Student: How does a nanobody grip a site that mixes greasy side chains with charged glutamates? The target is a universal stress protein from Pseudomonadota.

Target sequence: MLILLVAVDGSAYSDRALGYAMARVANSREAVELRLLNVQLPLGGVNVKLFISAESQQEYSREQGLEVLAASRERLAQAGIACQHHIGVGDPGQVIADYARSTGCAEVIMGTQGRGALAGAVMGSVAQKVVNLSPVPVVLVK

Starting nanobody: QVQLVETGGGLVQPGGSLRLSCTASGFTIGSSILTWYRQAPGKQRELVAVIIGSRSKTNYTDSVRGRFTISRDNTKNMVYLQMNSLKPEDTAVYYCNVNMGGSWGQGTQVTVSS

Structure prediction before any mutation:
Amino acid sequence: MLILLVAVDGSAYSDRALGYAMARVANSREAVELRLLNVQLPLGGVNVKLFISAESQQEYSREQGLEVLAASRERLAQAGIACQHHIGVGDPGQVIADYARSTGCAEVIMGTQGRGALAGAVMGSVAQKVVNLSPVPVVLVK
Amino acid sequence: QVQLVETGGGLVQPGGSLRLSCTASGFTIGSSILTWYRQAPGKQRELVAVIIGSRSKTNYTDSVRGRFTISRDNTKNMVYLQMNSLKPEDTAVYYCNVNMGGSWGQGTQVTVSS
């Protein structure tokens, strides 16, 4: 069983990354399981944490993450491709690398861009961090 | 892109009531985190009330608990602050905020005086 991790943020870049992963499933001799990961940023502001319980914060983050994953999960279901999903909270690059480590996935698949390139760079900051931190190969999809 | 417009402020006597409204544009408020803040002259902006999630969990700062009620109407894409038993210390510019973001509206002035 080959496990491929696909990071999804709802952007066109992550949609193309999912398409690449789906092609891998279709062309693989080995059984492949896709795992979708969406990373939600922690709620900002020290004051808000005092007003909102940890339980309510977790519930909110899960609701937001599931909303982001909805189209991707539907797309996989329509294609008959089994998947698991996870909503992480934290710094996206760090969470993606940590989840890749804990799940024993073979590869991380993600978009190369999303929020705009810096001068002289064509790779987004999350992608750069994942490449630096990932314990496994990273496939960046344009 | 996200814009917030606060309305409903005004001059009111102690013990009176006002209902503030906040209209959000550029997104659907849904189950978002919605907050009211206020800022009195010469003071820091302080959190007043919060409503969060699909189950509409709420909380309030101690000085307004029992007097103010935050609510939302997803069909109108609006959030409200019902303010009862108003006191002079409630005098401030009131602001709403969405998802703890950096976007702020112009606020609405509430003045409580005899």

Tutor: It has to cover nonpolar surface while leaving polar groups with partners or water. All structures and outcomes here are computed predictions of the interface, not measurements. Numbering is sequential along each chain, not by an antibody scheme.

Student: What would you expect from the binder substitutions Ser31 to Ile and Ile33 to Leu, both in CDR1?

Tutor: Roughly unchanged predicted binding, so the starting design remains the current lead. Ser31 only grazes the target, whereas Ile31 rests against its Glu63. Leu33 keeps target Tyr60 but trades Leu43 for Ile52.

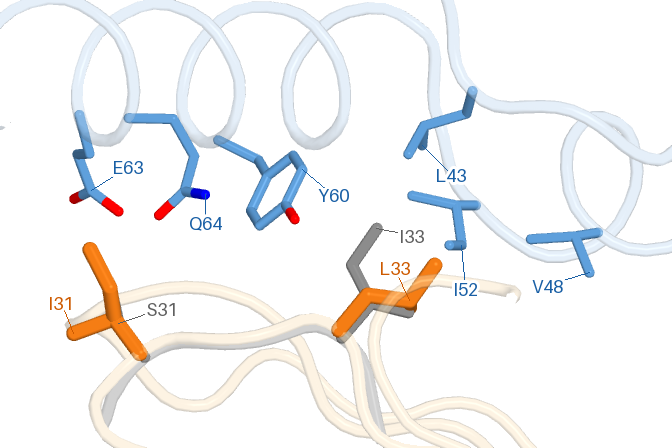
Ser31 to Ile and Ile33 to Leu near target Tyr60 and Glu63, with old side chains gray, new ones orange and target residues blue. Here and below, any dashes link polar atoms that lie close in one sampled model; the description keeps to bonds found in a majority of the models.

Student: Does the Ile33 to Thr variant bind less well than the current lead?

Tutor: Yes, far less well in the prediction, with no reliable pose. Threonine is smaller and more polar, so it probably covers target Leu43 and Tyr60 poorly.

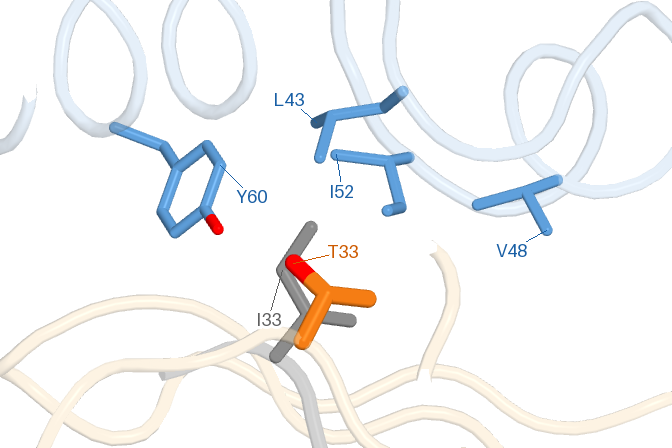
Ile33 to Thr, with target Leu43 and Tyr60.

Student: With Ile33 to Leu and, in CDR3, Met100 to Asn, does the binder attach better?

Tutor: Yes, it is predicted to, and this becomes the current lead. Leu33 lies against target Ile52 and Tyr60. Met100 leaned on target Val48, while Asn100 hydrogen-bonds to the backbone of Gly44, a loop glycine with no side chain in the way. Binder Val50 loses target Ile52. Neither substitution can take sole credit.

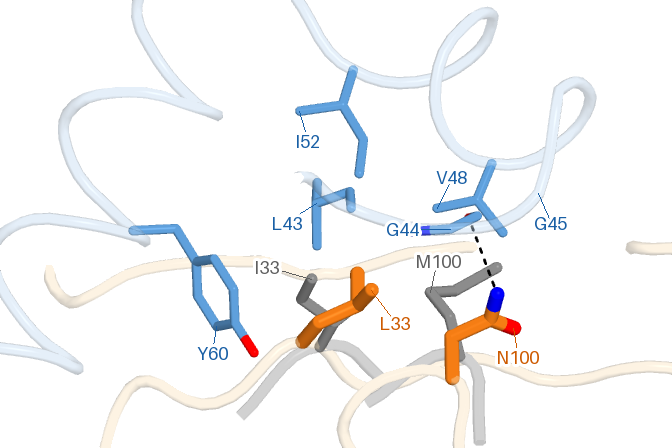
Ile33 to Leu and Met100 to Asn, with target Gly44, Val48, Ile52 and Tyr60.

Student: True or false: Gly53 to Asp with Ser54 to Ile, in CDR2, weakens binding.

Tutor: True, predicted binding is much weaker, with no trustworthy pose. Isoleucine removes the hydroxyl with which Ser54 bonds to target Glu63, and aspartate brings negative charge near that glutamate. Either could be responsible.

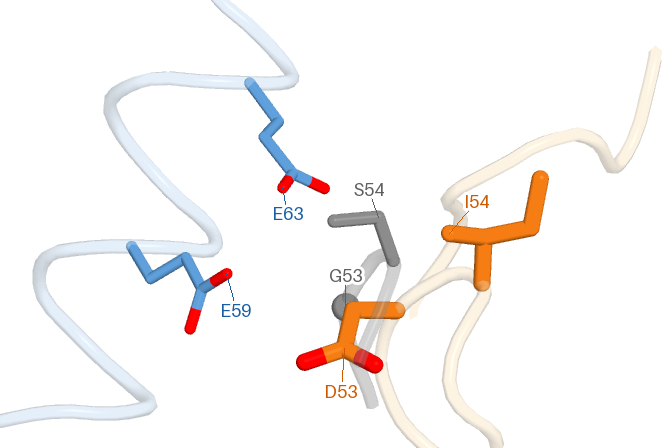
Gly53 to Asp and Ser54 to Ile, with target Glu59 and Glu63.

Student: What should I expect from Asn59 to Arg with Asn100 to His?

Tutor: Weaker predicted binding. Like Asn59, Arg59 touches target Phe51 and bonds to its backbone, but His100 gives up the Gly44 bond and finds no stable partner. That loss may outweigh gains elsewhere, including a salt bridge from binder Lys57 to target Glu59, though the substitutions aren't separated.

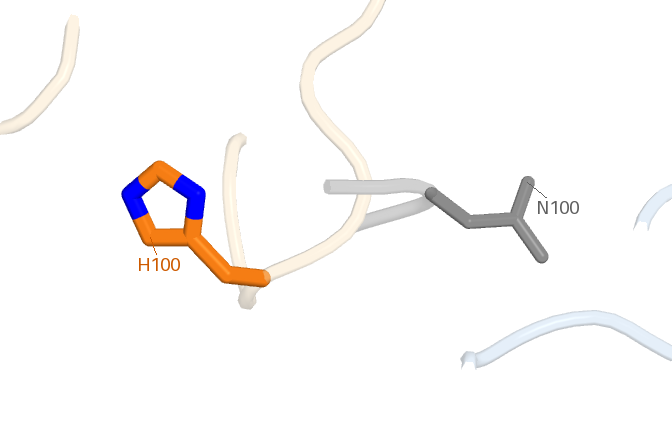
Asn100 to His, with the old binder laid onto the new pose and no target residue close enough to draw.

Student: Does Val50 to Leu, in CDR2, bind less well than the current lead?

Tutor: No, it is predicted to bind better, and it is carried forward. Val50 touches only target Phe51, while Leu50 also reaches Ile52. The extra carbon plausibly fills out this hydrophobic patch.

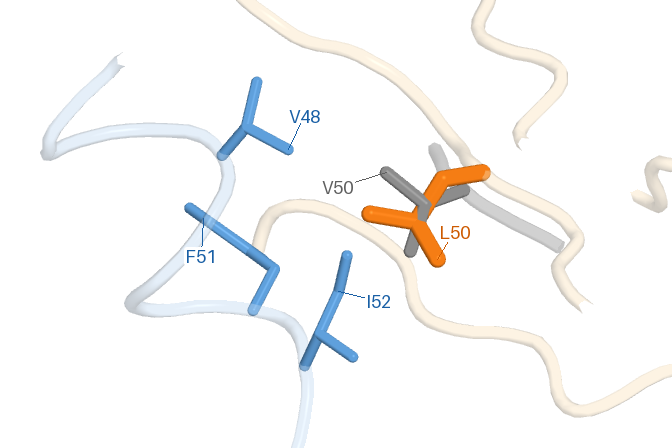
Val50 to Leu, with target Phe51 and Ile52.

Student: Does the binder attach better with Ser31 to Ile alone?

Tutor: No, less well in the model. Ile31 again settles against target Glu63, but binder Leu33 loses target Tyr60, possibly a poor exchange.

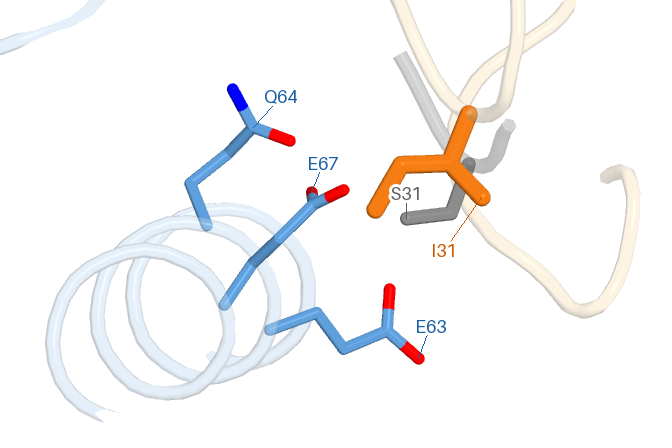
Ser31 to Ile, with target Glu63, Gln64 and Glu67.

Student: True or false: with binder Ile52 to Asp, binding falls below the current lead's.

Tutor: True, far below by prediction, and no dependable pose emerges. This CDR2 isoleucine nestles against the target's own Ile52 and Tyr60. A carboxylate there would likely shed water with little compensation.

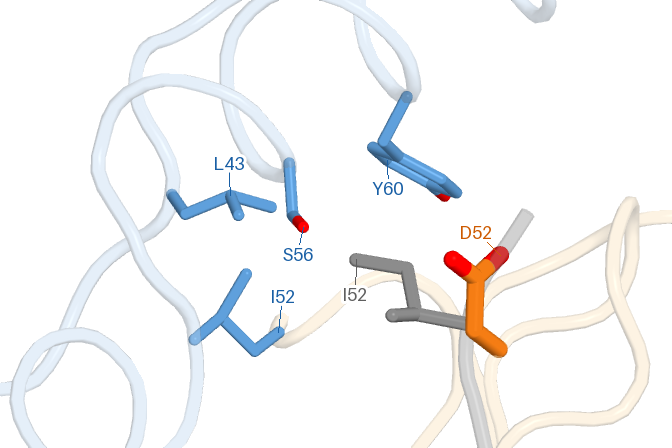
Binder Ile52 to Asp, with target Ile52 and Tyr60.

Student: What would you expect from Asn59 to Lys?

Tutor: Much weaker predicted binding. Lysine still touches target Phe51 but loses the bond to its backbone, and binder Ile52 parts from target Ile52. New contacts from binder Ser31 and Leu33 don't compensate, suggesting that the backbone bond helps seat the binder.

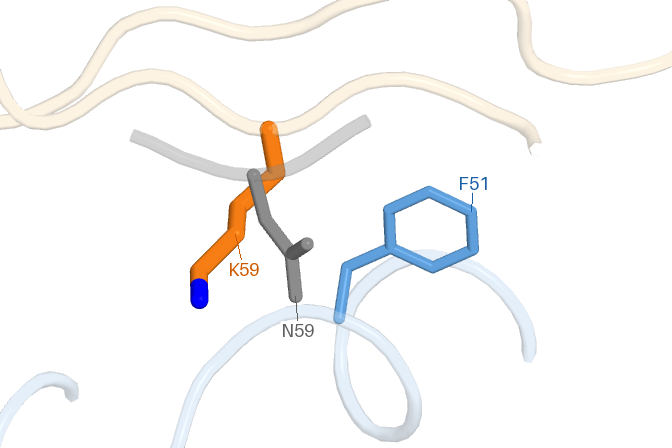
Asn59 to Lys, with target Phe51.

Student: Does the Asn100 to Phe variant bind less well?

Tutor: Yes, the prediction is weaker. In the current lead, Asn100 bonds to target Gly44 and touches Val48. The ring keeps Val48 and adds Leu43 but cannot make that bond, and binder Leu50 loses target Phe51. As with histidine, the missing bond seems to matter.

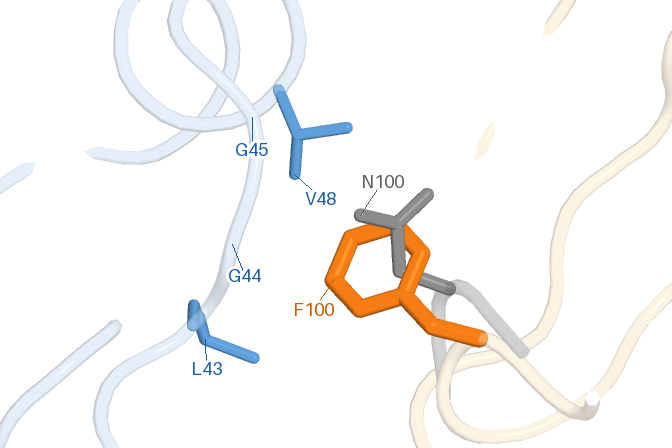
Asn100 to Phe, with target Leu43, Gly44 and Val48.

Student: After Gly30 to Arg with Ser31 to Ile, does the binder attach better?

Tutor: Yes, modelled binding improves, giving a new current lead. Where serine barely reached, Ile31 lies along target Glu63, Gln64 and Glu67, and its backbone bonds to Gln64. Binder Thr28 gains a hydrogen bond to Glu67. Since Ile31 alone fared worse, Arg30 makes the difference, yet like the glycine it has no lasting target contact. It may reshape CDR1 or attract the glutamates from a distance.

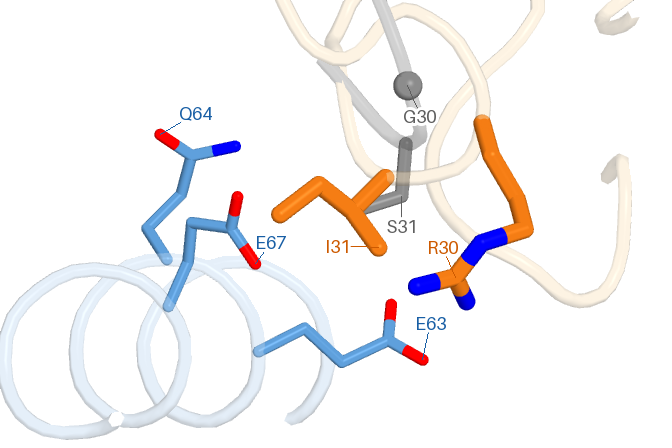
Gly30 to Arg and Ser31 to Ile, with target Glu63, Gln64 and Glu67.

Student: True or false: Ile31 to His weakens binding.

Tutor: True, as computed. Histidine keeps target Glu63 and the backbone bond to Gln64, but no longer packs against Gln64 or Glu67, and binder Thr28 loses its bond. A flat ring perhaps fits this helix less snugly.

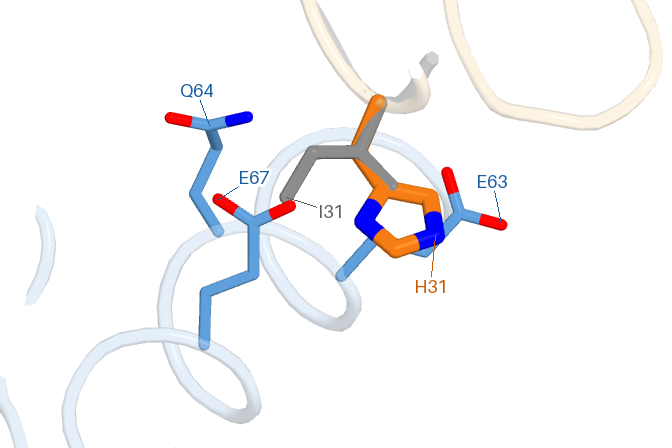
Ile31 to His, with target Glu63, Gln64 and Glu67.

Student: What would you expect from Leu33 to Ile with Leu50 to Ile?

Tutor: Much weaker predicted binding. Ile33 adds target Leu43 and other contacts appear, but Ile50 loses target Phe51 and binder Thr28 loses Glu67. Branching nearer the backbone may disturb the fit, though neither substitution can be singled out.

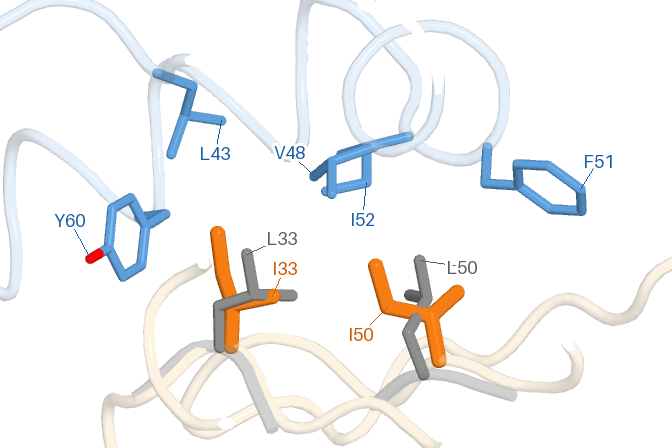
Leu33 to Ile and Leu50 to Ile, with target Leu43, Phe51, Ile52 and Tyr60.

Student: Does Ile31 to Ser with Leu50 to Val bind less well?

Tutor: Yes, far less well in the model. Ser31 replaces packing with hydrogen bonds to target Gln64 and Glu67, Val50 still touches Phe51 and Ile52, and binder Thr28 loses its bond. Smaller side chains may pack more loosely, but the contacts hardly explain so large a drop.

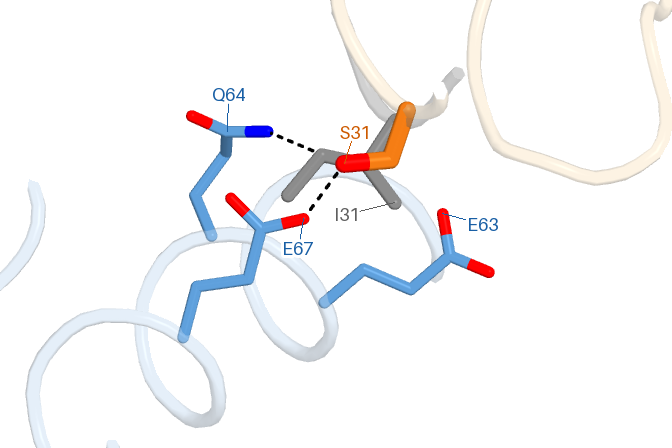
Ile31 to Ser, with target Glu63, Gln64 and Glu67.

Student: Does the binder attach better with Leu50 to Phe and Gly53 to Ser?

Tutor: No, it is predicted to attach much less well. Phe50 keeps target Phe51 and Ile52, and Ser53 bonds to Glu59 where glycine only brushed Glu63. However, binder Asn59 stops packing against Phe51. The ring may crowd that patch, or CDR2 may need its glycine.

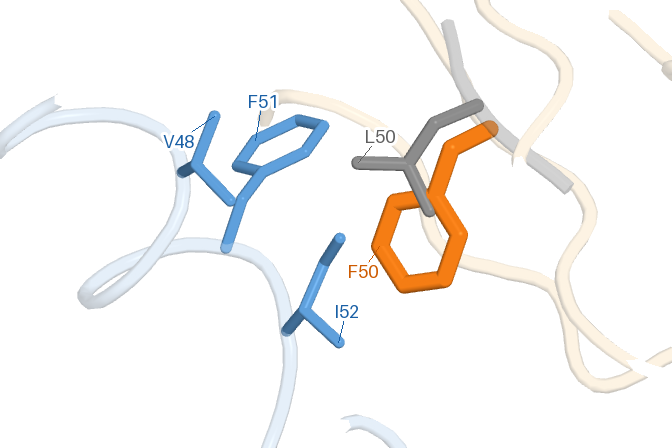
Leu50 to Phe, with target Val48, Phe51 and Ile52.

Student: Which design is best overall?

Tutor: The one carrying Arg30, Ile31, Leu33, Leu50 and Asn100. It is predicted to bind far better than the start, with a confidently modelled interface.

Final sequence: QVQLVETGGGLVQPGGSLRLSCTASGFTIRISLLTWYRQAPGKQRELVALIIGSRSKTNYTDSVRGRFTISRDNTKNMVYLQMNSLKPEDTAVYYCNVNNGGSWGQGTQVTVSS

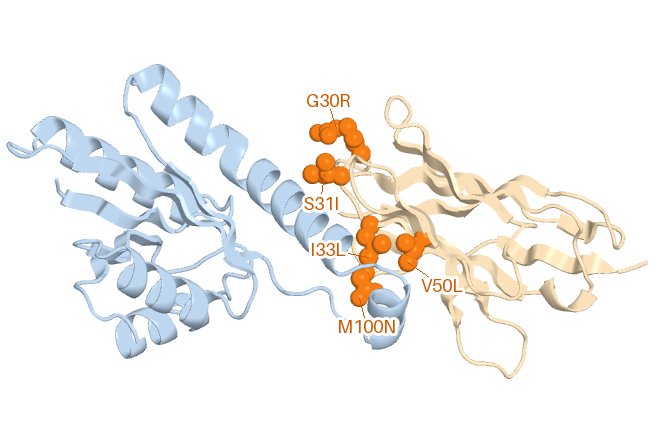
The final complex, with the target pale blue, the binder pale orange and side chains that differ from the start as orange spheres.

Student: So what does this target want from a binder?

Tutor: The predictions favor aliphatic side chains over target Phe51, Ile52 and Tyr60, supplied by binder Leu33, Leu47, Leu50 and Ile52. Around them, they favor binder Asn59 and Asn100 bonding to the target backbone at Phe51 and Gly44, with Asn99 bonding to Tyr60. Binder Arg55, Ser54 and Thr28 partner target Glu59, Glu63 and Glu67 respectively, and Ile31 helps when accompanied by Arg30.

They disfavor polar or charged residues at binder positions 33 and 52, lysine at 59, and rings at 31 or 100. Replacing Leu50 or Gly53 also looks risky, although those losses come from paired substitutions.